The target is a Hemophilus-specific protein from Pasteurellaceae.

Target sequence: MSNYVKTELSEQFRIVAVEFDLEDNRIFELGERINAEYEVAYMNGYNWAAFLRAYLSIYRPSLLELLEEDPEAECYYVTYPLSEKSKEKARELKNIIVYLVENEDEILNFIGEHIDNIEWD

Starting binder sequence: RRFDYRGLSRRIRILARLLIRQGFYPERDEETGDWFAYKTDPNDPDGSERLPNIPILTPEEFRALLADVREI

The two are predicted to dock like this:
């Protein structure tokens, strides 16, 4: 049931990617519930990137190292340079996203506690 | 010129992002449905006037790169 986020690699481009599909109905509806609590949080890909950057900076800062963000309105997309370590980091990031999606209260509490530290745009 | 990712498969979106970072612009042939890409001029990123011999990525090359993108 967690098919909305995947880890993928490309040998030719030497990257590992995590793609979080915000067009999945469950994720879209989650975003709407978050937005109902916090008007600034539209939870498009740019907002998810801002939230995750703040969250990771506190709880898993090593996952931000060498991470390159390239979000869009409908997608949170990030890459690491390809390595065995980065494959593991990408899987860990995917698992964190799944955890947060399945533990919505943690998202809401984090946003409420850190509202001034999240760069929403 | 902004690339429209909406409605595309995950692998197409990922490859498109990688190509755009390298200065290519992906397009789908309306007639065949095949994907290809051409190199954009950094001084003319919209491609409003193409330079002679601008490198392209053929449908065959695009498919090969797409096959290189896989889930782990």
């Amino acid at each position: 049931m967690s098919n909305y986020v995947k880890t993928e690699l490309s040998e030719q481009f030497r990257i590992v990617a995590v793609e979080f599909d915000l067009e999945d109905n469950r994720i879209f509806e989650l975003g709407e519930r978050i937005n109902a609590e916090y008007e600034v949080a539209y939870m498009n890909g740019y907002n998810w990137a801002a939230f995750l950057r703040a969250y990771l900076s506190i709880y898993r800062p090593s996952l931000l190292e060498l991470l390159e963000e390239d979000p869009e309105a409908e997608c949170y997309y990030v890459t690491y340079p390809l390595s065995e370590k980065s494959k593991e980091k990408a899987r860990e990031l995917k698992n964190i996203i799944v955890y947060l999606v399945e533990n919505e209260d943690e998202i809401l509490n984090f946003i409420g506690e850190h509202i001034d530290n999240i760069e929403w745009d | 010129r902004r690339f429209d990712y909406r409605g595309l498969s995950r692998r197409i979106r990922i490859l498109a992002r990688l190509l755009i970072r390298q200065g290519f612009y992906p397009e789908r042939d309306e007639e065949t449905g095949d994907w290809f890409a051409y190199k954009t001029d950094p001084n003319d990123p919209d491609g409003s006037e193409r330079l002679p011999n601008i490198p392209i990525l053929t449908p065959e090359e695009f498919r090969a790169l797409l096959a290189d993108v896989r889930e782990i």

All structures and effects on binding here are computed, not measured, and reflect how a structure prediction model judges the interface.

## Design 1: Arg10→Ser

Arg10, in the binder's first helix, forms a salt bridge with target Glu19, hydrogen bonds to the target backbone at Asn3 and Glu19, and lies against Lys6 and Glu8. With serine in its place, predicted binding is much stronger, and this design becomes the template for further mutations.

Ser10 still touches target Lys6 and hydrogen bonds to Glu8, while binder Ile14 gains contact with target Ala17. Despite its many interactions, the bulky arginine may have kept the helix from settling against the target.

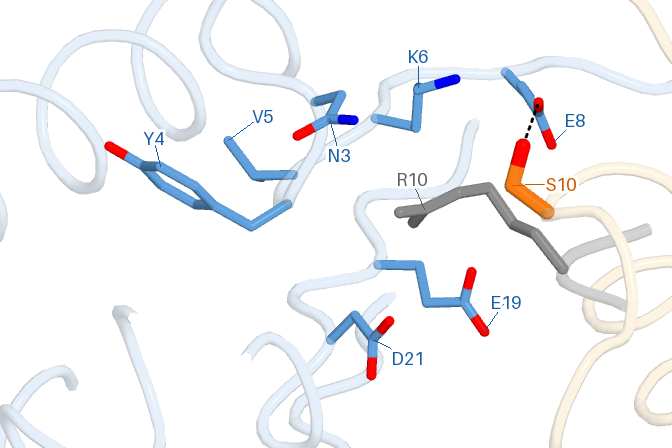
Arg10→Ser, with the old side chain in gray, the new one in orange, and target residues including Lys6, Glu8 and Glu19 in blue. The close-ups each come from a single predicted structure, whose polar contacts are dashed; the discussion ignores those that don't recur across predictions.

## Design 2: Leu15→Val and Ile72→Trp

Leu15, in the first helix, rests on target Phe13. Ile72, the binder's last residue, pairs its backbone with target Thr7 and touches Leu9 and Lys87. Mutating both sharply decreases predicted affinity, so the template stands.

The shorter Val15 loses Phe13. Trp72 keeps the backbone pairing and also reaches target Glu8, Val16 and Ala90. Lost hydrophobic contact or an awkwardly large ring could be responsible, but the two effects cannot be separated.

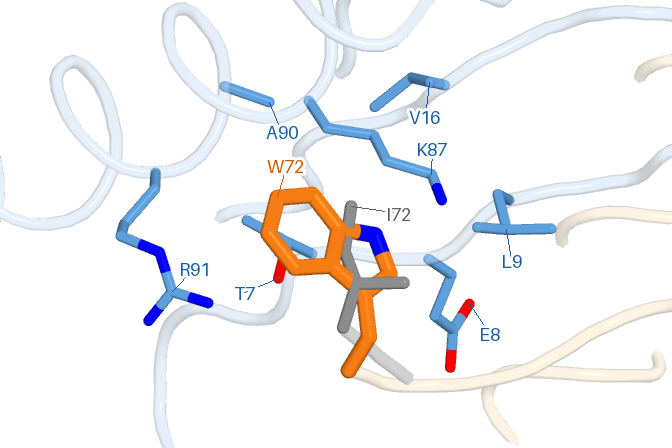
Ile72→Trp beside target Thr7, Leu9, Val16, Lys87 and Ala90.

## Design 3: Arg21→Leu

In the template, Arg21 of the first helix forms a salt bridge with target Asp70. Leucine here is predicted to diminish binding and is not kept.

Leu21 finds no lasting partner on the target. The nearby surface is acidic, so a hydrocarbon side chain probably gives up a useful charge attraction with nothing to replace it.

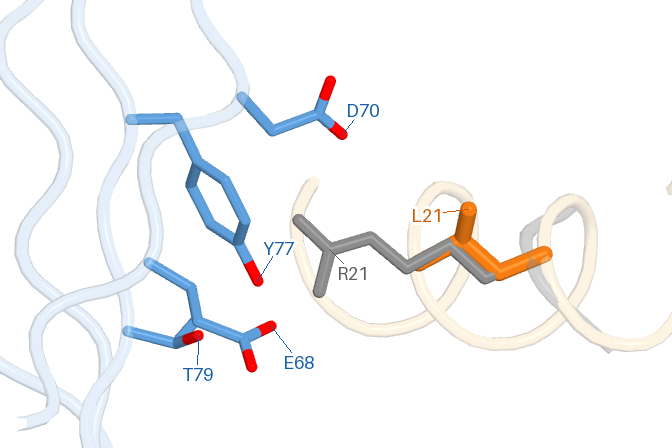
Arg21→Leu near target Glu68, Asp70, Tyr77 and Thr79.

## Design 4: Ile14→Met and Arg21→Lys

Binder Ile14 sits in the first helix against the target's strand residues Glu8, Ala17, Glu19 and Tyr77, while Arg21 pairs with target Asp70. Predicted affinity increases with these mutations, and both enter the template.

Met14 keeps target Glu8 and Ala17 but trades Glu19 and Tyr77 for the hydrophobic Leu9 and Ile15. Lys21 stays positive and pairs with target Glu68. Flexible methionine may fit the strands better than branched isoleucine, although either mutation could account for the gain.

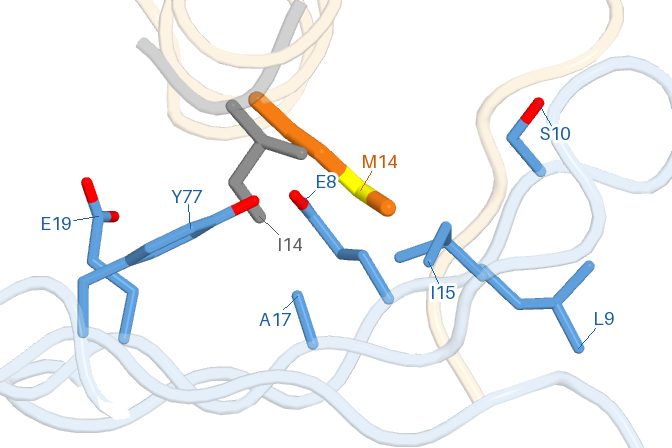
Ile14→Met among target Glu8, Leu9, Ile15, Ala17, Glu19 and Tyr77.

## Design 5: Asp68→Glu

Asp68, in the binder's second helix, nestles where a target strand turns into a loop, hydrogen bonding to target Ser10 and the backbone of Glu11 and Gln12. Predicted binding is weaker with glutamate, and the template keeps aspartate.

The new residue only grazes the target from Leu9 to Gln12. Since the charge is the same, the likely problem is length: an extra methylene carries the carboxylate out of its hydrogen-bonding position.

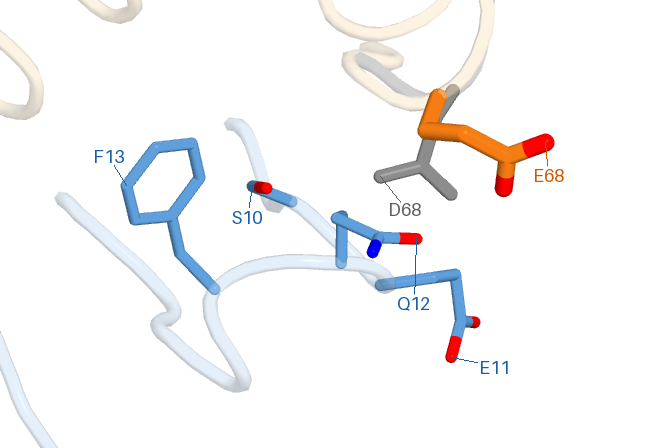
Asp68→Glu beside target Ser10, Glu11, Gln12 and Phe13.

## Design 6: Asp68→Leu

Leucine now replaces the aspartate that bonds to target Ser10 and the adjoining loop backbone. Predicted affinity decreases steeply, and the mutation is dropped.

The model cannot place this binder reliably, so its contacts are unknown. Leucine resembles aspartate in shape, but its side chain accepts no hydrogen bonds, which presumably leaves the loop's polar groups without a partner.

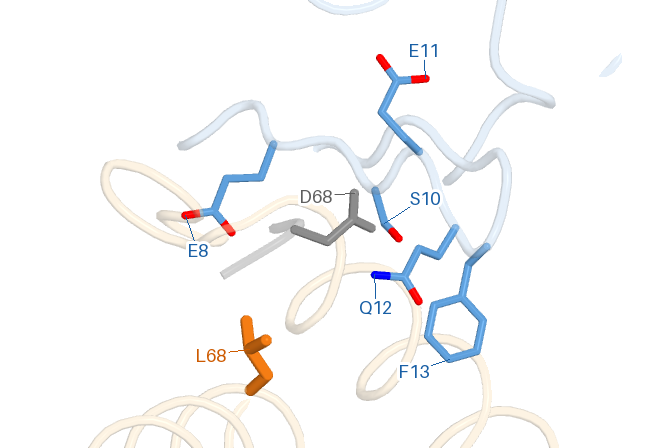
Asp68→Leu laid onto the template's pose, near target Glu8 and Ser10 through Phe13.

## Design 7: Arg70→Lys

Arg70, in the binder's tail, pairs its backbone with target Leu9, leans on that residue and forms a salt bridge with Glu11, while lying near the target's positive Lys87. Lysine leaves predicted binding about the same, and arginine stays.

Of these interactions, Lys70 retains only the backbone hydrogen bond. The side chain may add little overall, perhaps because attraction to Glu11 is offset by repulsion from Lys87.

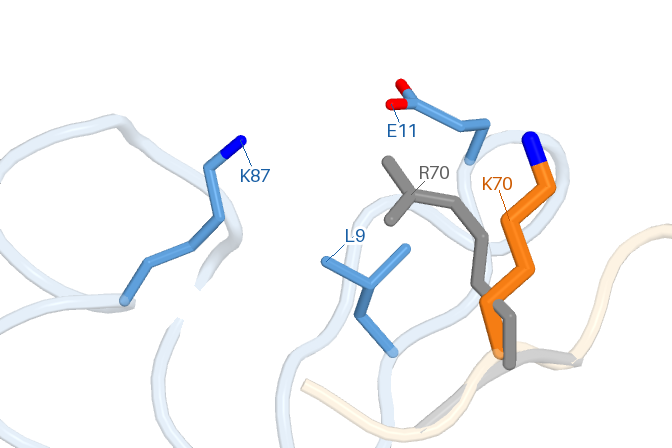
Arg70→Lys with target Leu9, Glu11 and Lys87.

## Design 8: Leu15→Asn and Asp68→Asn

Binder Leu15 covers target Phe13, and Asp68 holds the neighboring stretch from Ser10 to Gln12. Asparagine at both positions is predicted to diminish binding greatly, and neither mutation is carried forward.

No dependable arrangement of the complex emerges. One mutation makes a hydrophobic contact residue polar, and the other removes a charge from a hydrogen-bonding site. Both plausibly hurt, but this design alone cannot apportion the loss.

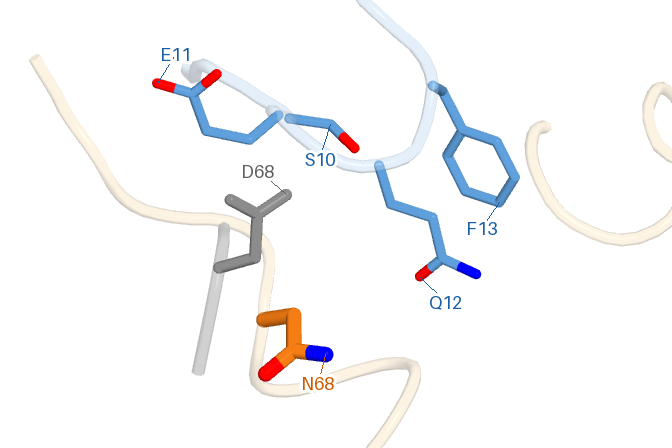
Asp68→Asn with target Ser10, Glu11, Gln12 and Phe13.

## Design 9: Arg17→Asp

From the first helix, Arg17 forms salt bridges with target Glu19 and Glu72 and lies along Tyr77. Reversing its charge makes predicted binding weaker, so the template is unchanged.

Asp17 still touches Tyr77, but it loses the salt bridges and sits close to the negative target Asp70. Binder Arg13 also loses its pairing with Glu19. This acidic patch appears to favor a positive partner.

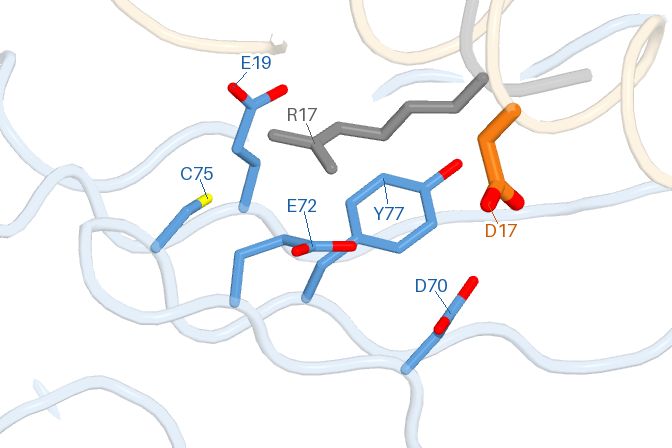
Arg17→Asp facing target Glu19, Asp70, Glu72 and Tyr77.

## Design 10: Ile54→Gly

Ile54 lies in a binder loop and makes no persistent contact with the target. Glycine here is predicted to boost binding, and the design becomes the template.

Gly54 does not engage the target either. Elsewhere, binder Lys21 adds a salt bridge with target Asp70, but the contacts offer no direct explanation of how the mutation acts. Glycine's backbone freedom might let the binder's fold adjust.

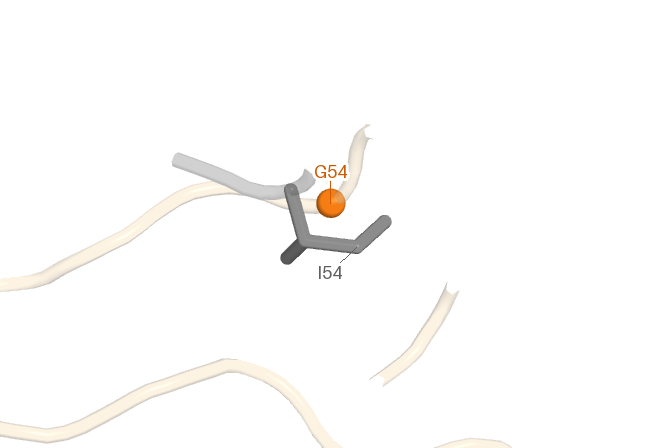
Ile54→Gly, with no target residue close enough to be drawn.

## Design 11: Met14→Phe

In this template, Met14 of the first helix contacts target Glu8, Leu9 and Ala17. Predicted affinity is essentially unchanged with phenylalanine, and methionine is retained.

The ring keeps those partners and adds target Ser10, Ile15 and Tyr77, while binder Leu15 loses contact with target Phe13. The site seems to accept a larger hydrophobic group, with the added packing possibly canceled by the loss next door.

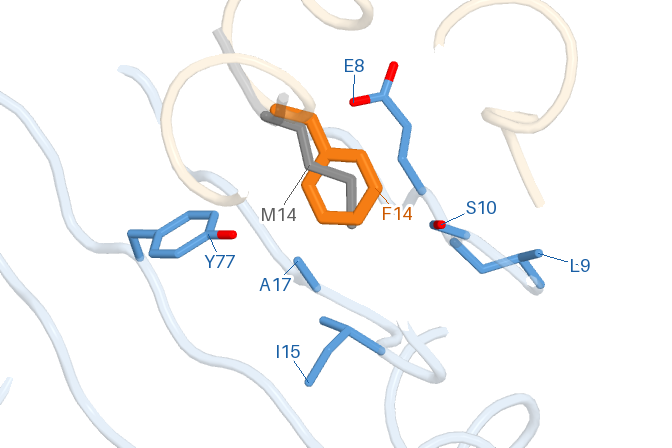
Met14→Phe against target Glu8, Leu9, Ser10, Ile15, Ala17 and Tyr77.

## Design 12: Val69→Trp

Val69, just after the binder's second helix, only brushes target Glu8, Leu9 and Ser10. With tryptophan, predicted binding is much weaker, and valine stays.

Trp69 presses against those residues and target Ile15. Meanwhile binder Met14 loses target Leu9 and Ala17, and binder Ser10 switches its hydrogen bond from target Glu8 to Glu19. The large ring probably competes with the first helix for the same surface.

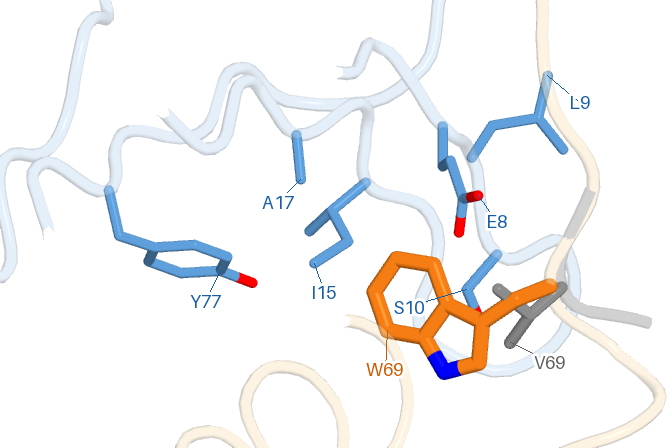
Val69→Trp near target Glu8, Leu9, Ser10, Ile15 and Ala17.

## Design 13: Arg11→His

Arg11, in the first helix, makes only glancing contact with target Glu8. Histidine has no clear effect on predicted binding and is not adopted.

His11 sits more firmly against Glu8, as does binder Val69, and Met14 reaches target Ile15. These small adjustments apparently count for little, suggesting that position 11 is peripheral to the interface.

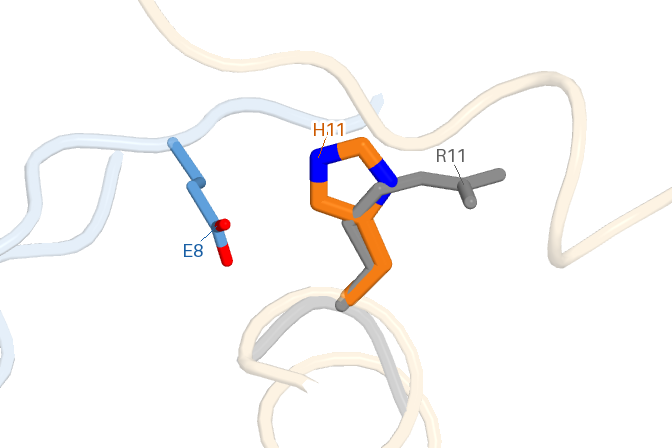
Arg11→His next to target Glu8.

## Design 14: Asp68→Tyr

This mutation puts an aromatic ring where binder Asp68 hydrogen bonds to target Ser10, Glu11 and Gln12. The result is a large decrease in predicted affinity, and the template stands.

The binder's placement becomes uncertain. Tyrosine has a hydroxyl that can form hydrogen bonds, but its ring is probably too long and bulky to present that group where the carboxylate sat.

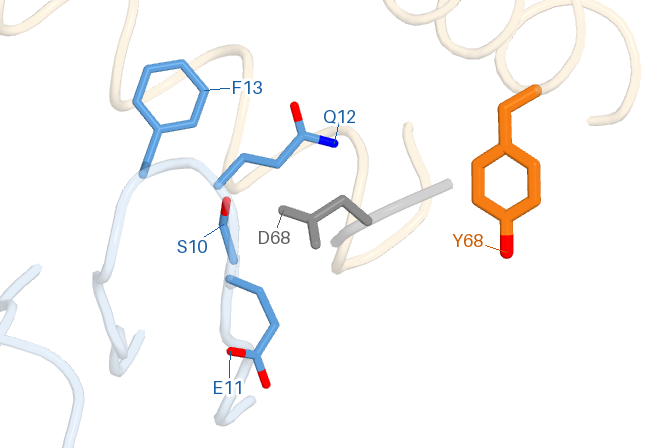
Asp68→Tyr superimposed on the template's pose, beside target Ser10 through Phe13.

## Design 15: Asp68→Gln and Arg70→Phe

Binder Asp68 grips the target from Ser10 to Gln12, and nearby Arg70 contacts target Leu9 and Glu11. Together, the mutations make predicted binding far weaker, and both are discarded.

The modeled complex is too uncertain to read contacts from. Glutamine is neutral and longer than aspartate, and phenylalanine cannot form a salt bridge with Glu11. The earlier designs make position 68 a likely contributor, but Phe70 may share the cost.

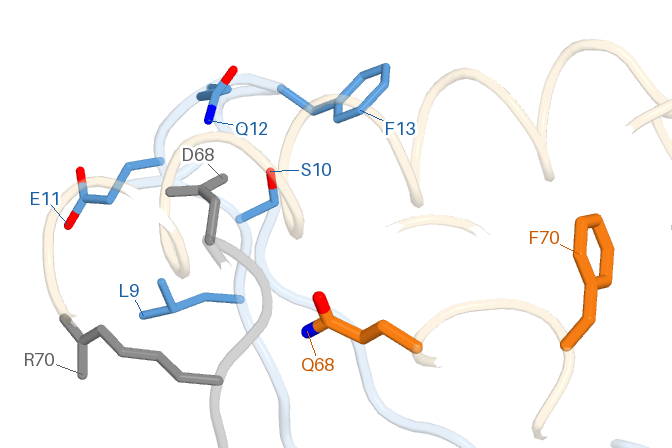
Asp68→Gln and Arg70→Phe laid onto the template's pose, with target Leu9 through Phe13.

## Design 16: Met14→Lys

Binder Met14 lies across target Glu8, Leu9 and Ala17, and lysine offers a similarly flexible chain with a charged tip. The exchange is predicted to diminish binding substantially, so methionine remains.

Lys14 leaves those partners to form a salt bridge with target Glu19 and touch Tyr77, and binder Ser10 loses its hydrogen bond to Glu8. The charge likely resists burial where methionine and phenylalanine fit, and the new salt bridge does not appear to compensate.

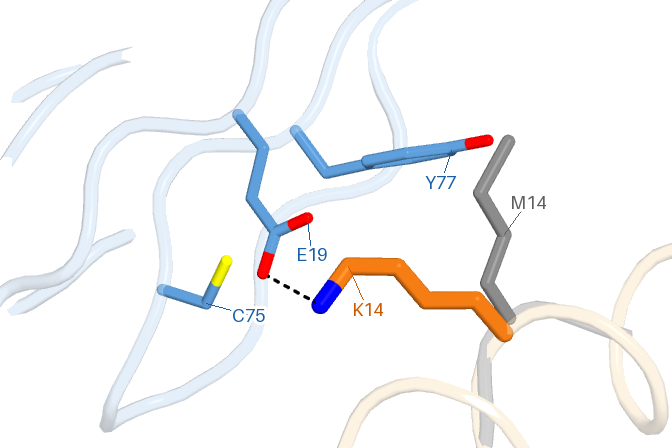
Met14→Lys with the template binder laid onto the new pose, near target Glu19, Cys75 and Tyr77.

## Design 17: Asp68→Asn

Here asparagine replaces Asp68, the partner of target Ser10, Glu11 and Gln12, with no accompanying mutation. Predicted affinity decreases, and aspartate is kept.

Asn68 still hydrogen bonds to the backbone of Glu11 and Gln12 but loses target Ser10. Matching aspartate's length seems to preserve part of the network, while the full set may need the carboxylate. The loss is smaller than in design 8, suggesting that Leu15→Asn contributed there, although the templates differ at position 54.

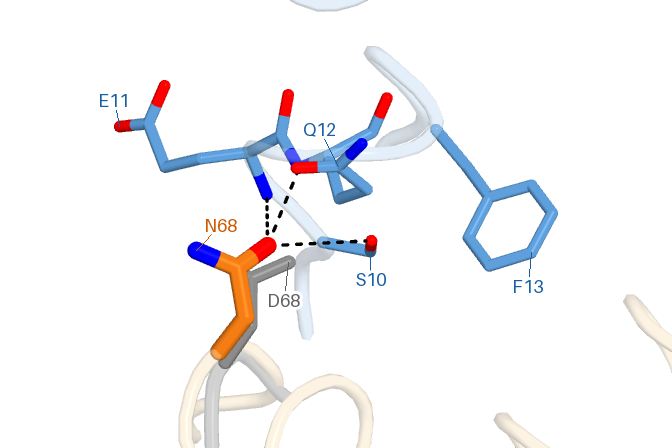
Asp68→Asn beside target Ser10, Glu11, Gln12 and Phe13.

## Design 18: Arg17→Tyr and Val69→Met

Binder Arg17 bridges to target Glu19 and Glu72 and rests on Tyr77, while Val69 skims the target strand from Glu8 to Ser10. Predicted binding is much weaker with both mutated, and the template is retained.

The model settles on no trustworthy binding position. Losing the positive charge at 17 and adding bulk at 69 would be consistent with designs 9 and 12, but neither cause is isolated here.

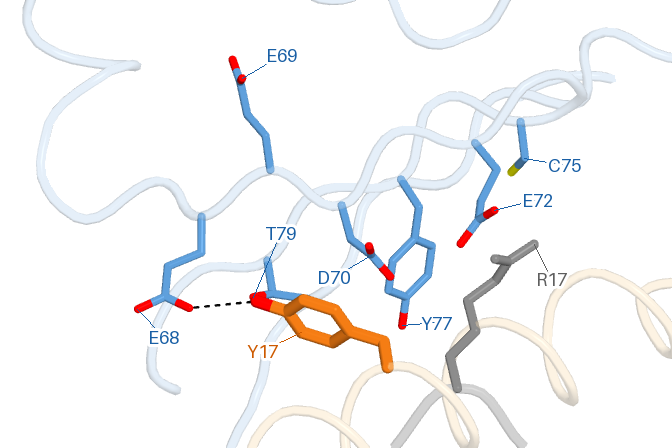
Arg17→Tyr near target Glu68, Asp70, Glu72 and Tyr77.

## The final design and what the target favors

Design 10 is the best overall, with much stronger predicted binding than the starting binder. It carries Arg10→Ser, Ile14→Met, Arg21→Lys and Ile54→Gly.

Final binder sequence: RRFDYRGLSSRIRMLARLLIKQGFYPERDEETGDWFAYKTDPNDPDGSERLPNGPILTPEEFRALLADVREI

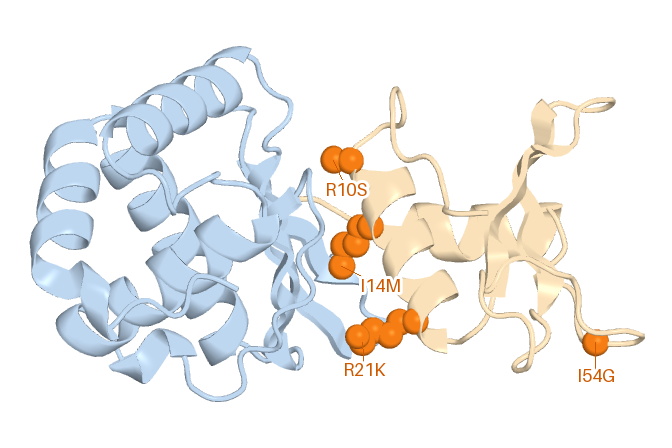
The whole final complex, with the target in pale blue, the binder in pale orange, and the side chains that differ from the start as orange spheres.

The predictions favor a first helix that combines hydrophobic packing with well-placed positive charge. Methionine or phenylalanine at binder position 14 covers the target's strands, Leu15 and Leu18 meet target Phe13, and Leu65 joins them from the second helix. Binder Arg13, Arg17 and Lys21 face the acidic patch of target Glu19, Glu68, Asp70 and Glu72. At position 10, a small polar serine is strongly preferred to arginine, and away from the interface glycine is favored at 54 for reasons that remain unclear.

Binder position 68 is especially exacting: aspartate outperforms every replacement tried, probably because a short carboxylate suits target Ser10 and the loop backbone beyond it. The tail pairs with target Leu9 and Thr7 through the backbone of residues 70 and 72, and either arginine or lysine serves at 70. The predictions argue against lysine at 14, an acid at 17, leucine in place of the positive residue at 21, and a bulky ring at 69, where new contacts appear to come at the expense of existing ones.